Scientist: How does a binder grip a helical surface where greasy side chains sit among amides and charges? Burying the greasy ones pays, but polar groups stripped of water need new partners. The target is a transposase from Bacillota, possibly just one domain of it, and the binder is a nanobody.

Target sequence: MAKYSPEFKLHVVNEYLQGTLGYRLLAKKYQMSSPSPIKDWVRQYDQNGKSGLEPKENQGYTGEFKLNVLNSMKAPGASYSQTAIHFGISETGTIANWNAILLKEGGRGII

Starting nanobody: QVQLQESGGGLVQAGGSLRLSCAASGNISPNRLRGWYRQAPGKEREFVAAIHVLGDAIYADSVKGRFTISRDNAKNTVYLQMNSLKPEDTAVYYCASGVRDYWGQGTQVTVSS

Colleague: The structures and the changes in binding all come from a computer model's assessment of predicted interfaces, not from measurements. Numbering runs sequentially along each chain rather than by an antibody scheme. Every mutation is in the nanobody, and each mutant is compared with its parent, the best design so far.

Scientist: What does p.Leu54Asn do in CDR2?

Colleague: The starting design has no reliable pose, so Leu54 has no contacts to assign. The mutant outperforms it in silico and becomes the parent. Asn54 only grazes target Asn48, so perhaps an amide simply suits this polar edge better than a hydrocarbon.

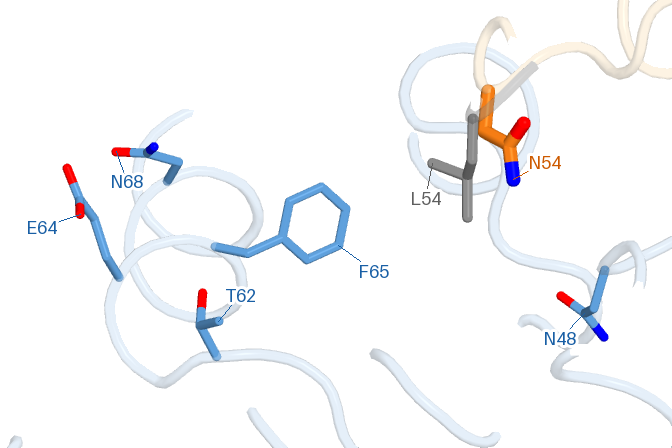
Position 54 in p.Leu54Asn is shown with target Asn48, Thr62 and Phe65, with the old side chain gray, the new one orange and target residues blue. Throughout, dashed lines are the polar contacts of just the one model drawn; the description keeps to bonds found in a majority of the models.

Scientist: And p.Arg100Phe in CDR3?

Colleague: Arg100 lies against target Tyr16 and hydrogen-bonds to the backbone of target Tyr16 and Gly19. Predicted binding is about the same, so the parent stays. Phe100 keeps the packing without those bonds, while binder His52 gains contact with target Gln47 and binder Asp56 bonds to the backbone of target Lys50. These changes may cancel out.

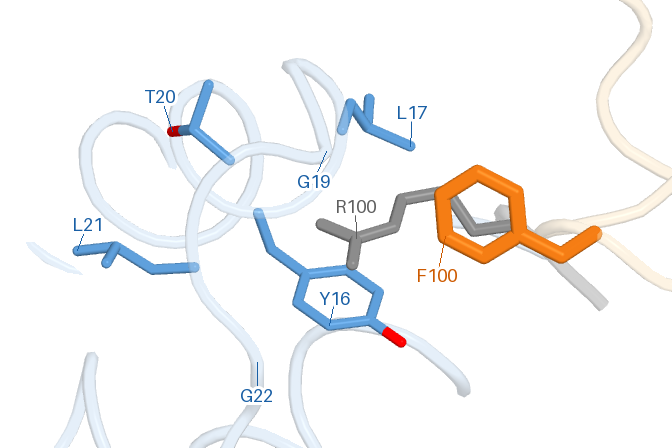
The p.Arg100Phe site is shown with target Tyr16, Leu17 and Gly19.

Scientist: What about p.Asn54Tyr together with p.Arg100Gly?

Colleague: These replace the light touch on target Asn48 and the arginine's hold on target Tyr16 and Gly19. The mutant scores below the parent and has no dependable pose. Glycine leaves nothing to cover the target tyrosine, a plausible cost, but either mutation could be responsible.

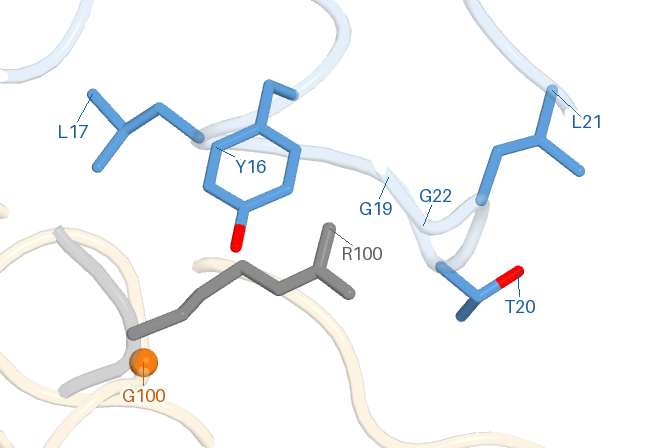
The p.Arg100Gly site is shown near target Tyr16 and Gly19, with the mutant laid onto the parent's pose.

Scientist: How does p.Asn31His with p.Arg100Val fare?

Colleague: Asn31 in CDR1 just brushes target Asp46, and Arg100 engages target Tyr16 and Gly19. The pair brings a predicted loss, and the pose becomes uncertain. Valine may be too short to replace arginine, though its effect cannot be separated from the histidine's.

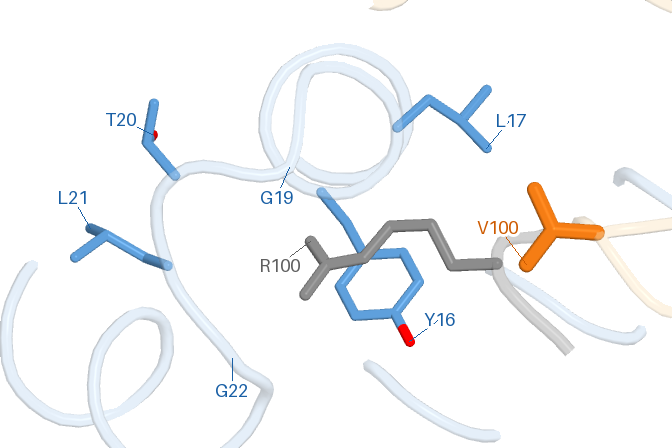
The p.Arg100Val site is shown with target Tyr16, Leu17 and Gly19.

Scientist: What happens with p.Leu33Pro?

Colleague: Leu33 in CDR1 nestles against target Tyr45 and Asp46, and its backbone hydrogen-bonds to that aspartate. Predicted binding is weaker, with no settled pose. Proline lacks both leucine's reach and a backbone NH, so it could disturb the packing and the bonding.

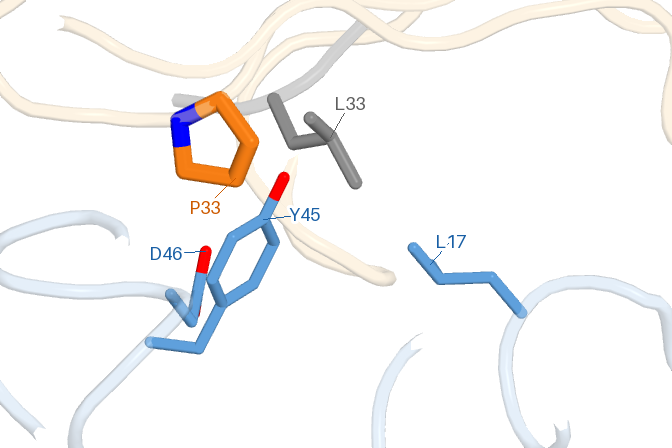
The p.Leu33Pro site is shown with target Leu17, Tyr45 and Asp46.

Scientist: And p.Leu33Pro combined with p.Asn31Thr?

Colleague: Both original residues meet target Asp46, Asn31 faintly and Leu33 closely, and the leucine also touches target Tyr45. This mutant underperforms in silico and cannot be placed reliably. The proline may be explanation enough, and threonine does not rescue it.

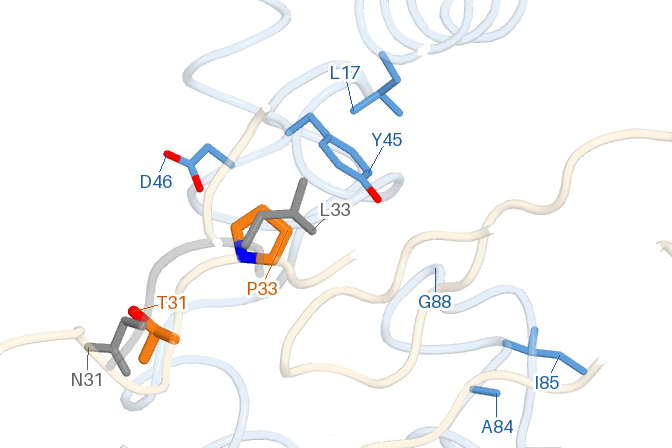
The p.Leu33Pro and p.Asn31Thr sites are shown with target Tyr45, Asp46 and Ile85.

Scientist: What does p.Asn31Ile do alone?

Colleague: Asn31 offers only that glancing contact with target Asp46. The result is a predicted loss, without a clear pose. So faint a contact hardly explains it, though a branched, greasy residue might suit the loop or the nearby carboxylate poorly.

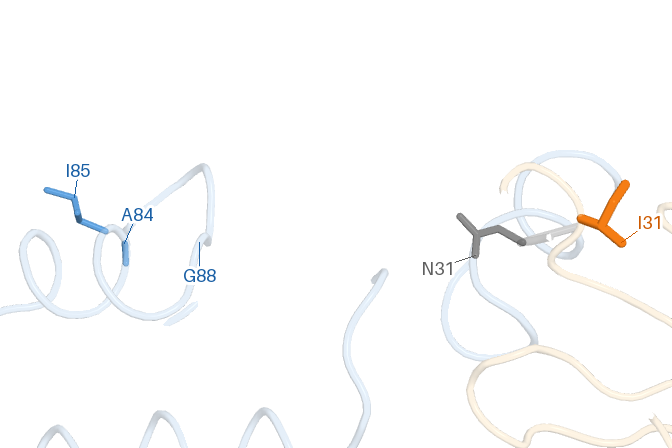
The p.Asn31Ile site is shown with target Ala84, Ile85 and Gly88.

Scientist: How about p.Leu33Gly?

Colleague: This removes the side chain resting on target Tyr45 and Asp46. The mutant scores below the parent, and its placement is unresolved. Glycine keeps the backbone NH that proline lacks, so lost leucine packing is the simplest explanation for both, although either could also alter the loop's shape.

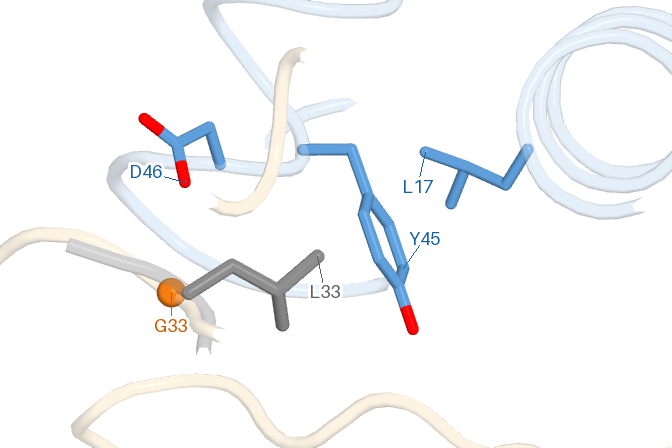
The p.Leu33Gly site is shown with target Leu17, Tyr45 and Asp46.

Scientist: And p.Arg100Leu?

Colleague: Arg100 supplies packing on target Tyr16 and backbone bonds at target Tyr16 and Gly19. With leucine, predicted binding is weaker and no convincing pose emerges. Since phenylalanine holds level, greasiness alone seems insufficient. A flat group, whether guanidinium or a ring, may fit the tyrosine better.

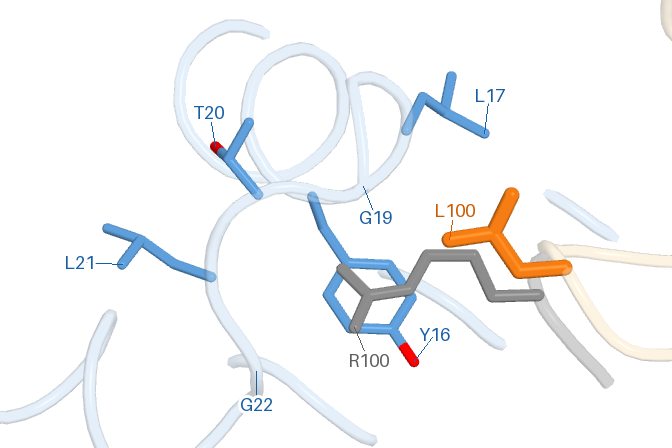
The p.Arg100Leu site is shown with target Tyr16, Leu17 and Gly19.

Scientist: What comes of p.Arg32Tyr?

Colleague: Arg32 in CDR1 presses against target Asp46 and forms a salt bridge with it. The mutant scores about level, so the parent is kept. Tyr32 touches target Asp46 and Gln47, while binder Tyr37 gains packing on target Leu17 and binder Arg100 on target Gly19. Binder Asp101 also no longer sits close to the like charge of target Asp46. Together these may offset the lost salt bridge.

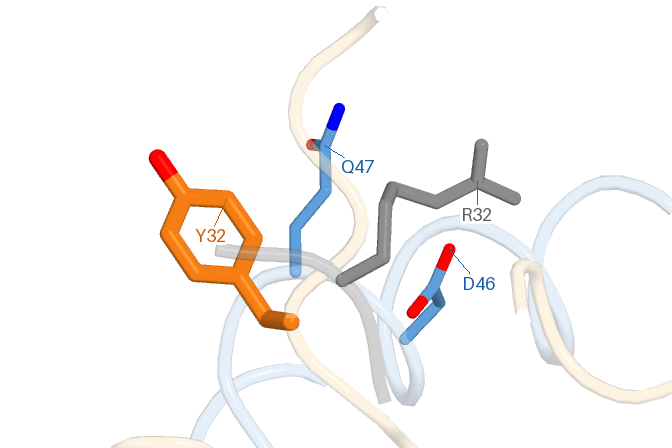
The p.Arg32Tyr site is shown with target Asp46 and Gln47.

Scientist: What about p.Asp101Gly in CDR3?

Colleague: The parent's Asp101 sits near target Asp46, negative beside negative. The mutant underperforms in silico and has no trustworthy pose. The contacts don't explain this, but glycine may loosen the loop at a cost greater than any relief from repulsion.

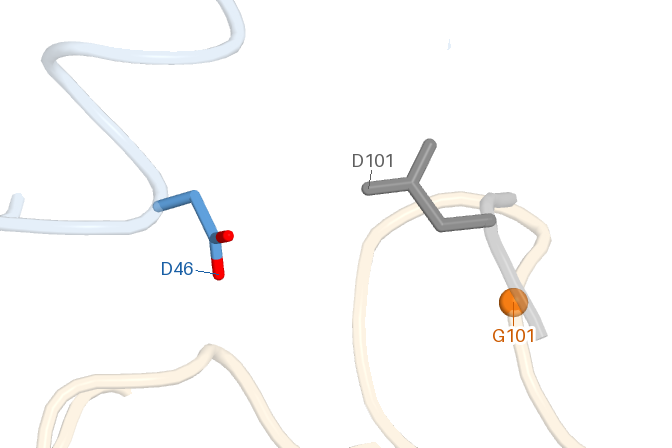
The p.Asp101Gly site is shown with target Asp46.

Scientist: And p.Gly98Tyr with p.Val99Trp?

Colleague: In CDR3, Gly98 skims target Asp46, while Val99 sits among target Tyr16, Leu17, Val42 and Asp46. The predicted loss is large, and no firm pose remains. Two big rings probably overcrowd a space suited to small residues, though neither can be singled out.

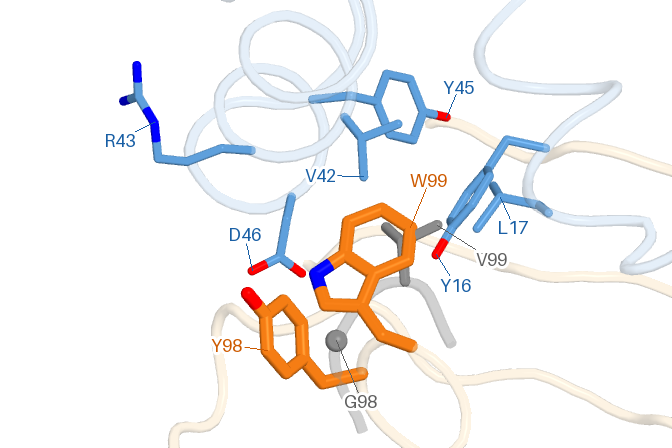
The p.Val99Trp and p.Gly98Tyr sites are shown with target Tyr16, Leu17, Val42 and Asp46.

Scientist: What does p.Pro30Gly do?

Colleague: Pro30 in CDR1 makes no lasting contact with the target. Predicted binding is stronger, and this mutant becomes the parent. Gly30 makes none either, so any benefit is presumably indirect. A freer backbone might help the neighboring residues settle against the target.

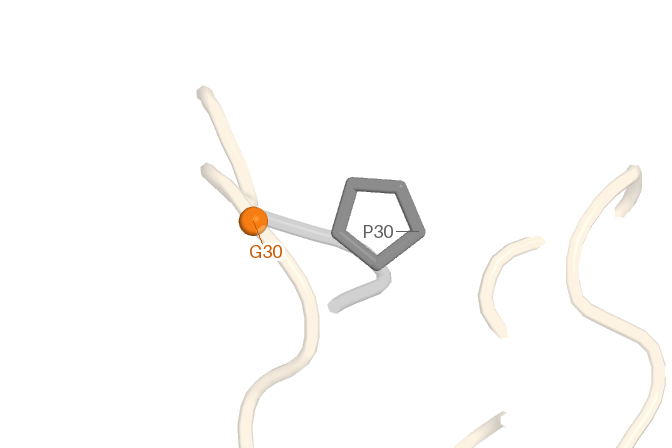
The p.Pro30Gly site is shown with the old binder laid onto the new pose and no target residue close enough to draw.

Scientist: How about p.His52Asp with p.Val53Lys in CDR2?

Colleague: His52 rests on target Gly49, and Val53 has no consistent partner. The pair gives a predicted gain, and both are carried forward. Asp52 keeps the contact with target Gly49 and hydrogen-bonds to the backbone of target Lys50, while Lys53 lies against target Asn48. A carboxylate is a good acceptor for a backbone NH, and lysine has more reach than valine, so either may help.

Elsewhere, binder Ile58 meets target Tyr45, and binder Arg100 now bonds to target Tyr16 but not to the Gly19 backbone. Binder Arg32 loses its packing on target Asp46, and binder Tyr37 its bond to the backbone of target Leu17.

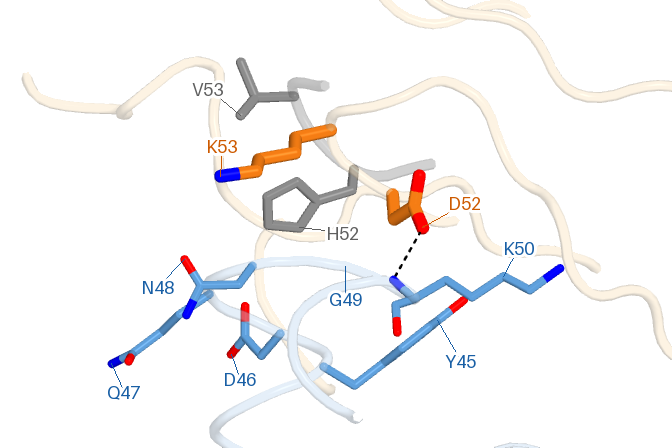
The p.His52Asp and p.Val53Lys sites are shown with target Asn48, Gly49 and Lys50.

Scientist: What does p.Arg100Phe do in this parent?

Colleague: Here Arg100 both touches and hydrogen-bonds to target Tyr16. The mutant outperforms the parent in silico and replaces it. Phe100 spans target Tyr16 and Leu17. Binder Tyr37 regains its bond to the backbone of target Leu17, and binder Asp52 takes up contact with target Tyr45 as binder Ile58 lets go. The earlier tie suggests that context matters: arginine now has no bond to target Gly19 to give up, and the ring covers more hydrophobic surface.

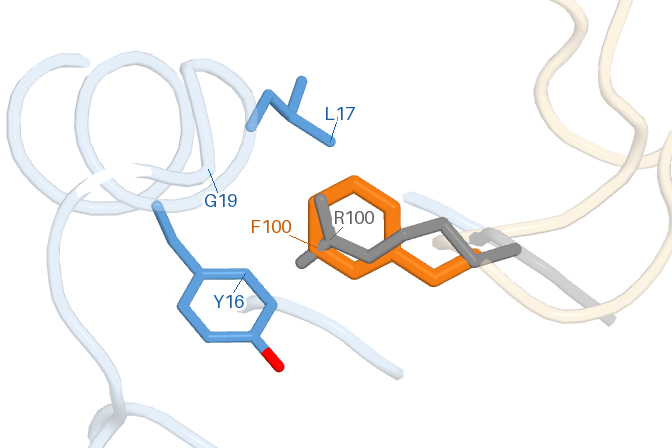
The p.Arg100Phe site is shown with target Tyr16, Leu17 and Gly19.

Scientist: And p.Arg32Lys with p.Val99Tyr?

Colleague: Arg32 pairs its charge with target Asp46, and Val99 is surrounded by target Tyr16, Leu17, Val42 and Asp46. The mutant scores far below the parent, with no credible pose. Lysine keeps the positive charge, and both large losses involve a ring at position 99, so crowding there is the likelier cause. Neither mutant isolates it, however.

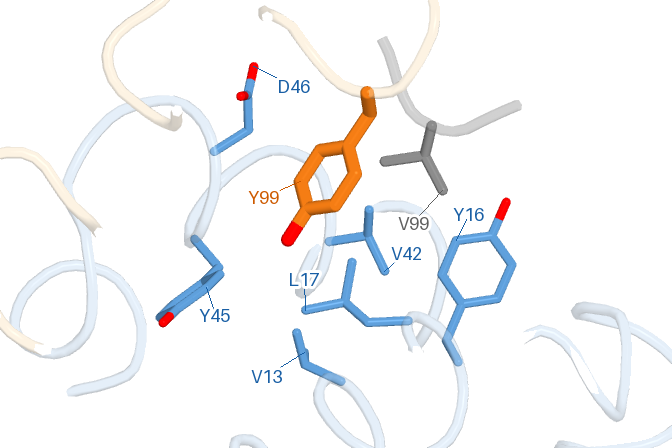
The p.Val99Tyr site is shown with target Tyr16, Leu17, Val42 and Asp46.

Scientist: What happens with p.Asp101Gln?

Colleague: Asp101 still lies near the negative charge of target Asp46. Predicted binding is essentially unchanged, and the parent stays. Gln101 has no persistent target contact. Given the glycine result in an earlier parent, the repulsion seems to cost little, and having a side chain here may matter more than its charge.

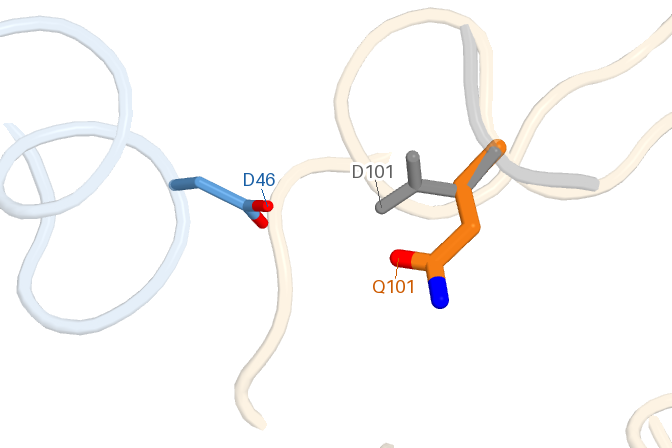
The p.Asp101Gln site is shown with target Asp46.

Scientist: Which design comes out best overall?

Colleague: The one carrying p.Pro30Gly, p.His52Asp, p.Val53Lys, p.Leu54Asn and p.Arg100Phe. Its predicted binding is far stronger than the starting design's, though confidence in the modelled interface is only moderate.

Final nanobody: QVQLQESGGGLVQAGGSLRLSCAASGNISGNRLRGWYRQAPGKEREFVAAIDKNGDAIYADSVKGRFTISRDNAKNTVYLQMNSLKPEDTAVYYCASGVFDYWGQGTQVTVSS

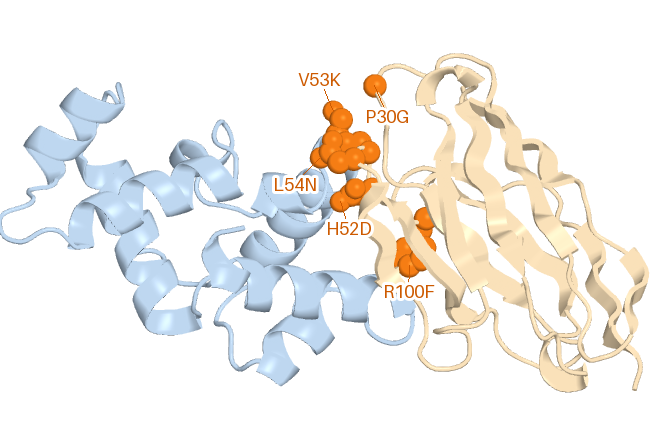
The final complex is shown with the target pale blue, the binder pale orange and side chains that differ from the start as orange spheres.

Scientist: So what does this target want from a binder?

Colleague: The predictions favor close packing around target Tyr16, Leu17, Val42 and Tyr45, supplied by a leucine at binder position 33, a compact valine at 99 and an aromatic ring at 100. In the modelled framework, binder Phe47 covers target Leu17 and Gln18, and binder Tyr37 bonds to the Leu17 backbone. In CDR2, binder Ile58 touches target Asn14.

Polar partners complete the site. Target Asp46 takes hydrogen bonds from the backbone of binder Leu33 and a salt bridge from binder Arg32, although tyrosine there does about as well. Binder Asp52 and Lys53, favored as a pair, meet the target from Asn48 to Lys50. The predictions also prefer glycine at binder position 30 and asparagine over leucine at 54.

In the binder, they argue against proline or glycine at 33, isoleucine at 31, leucine at 100 and glycine at 101. Bulky rings at 98 or 99 also look best avoided, though the evidence comes only from paired mutations.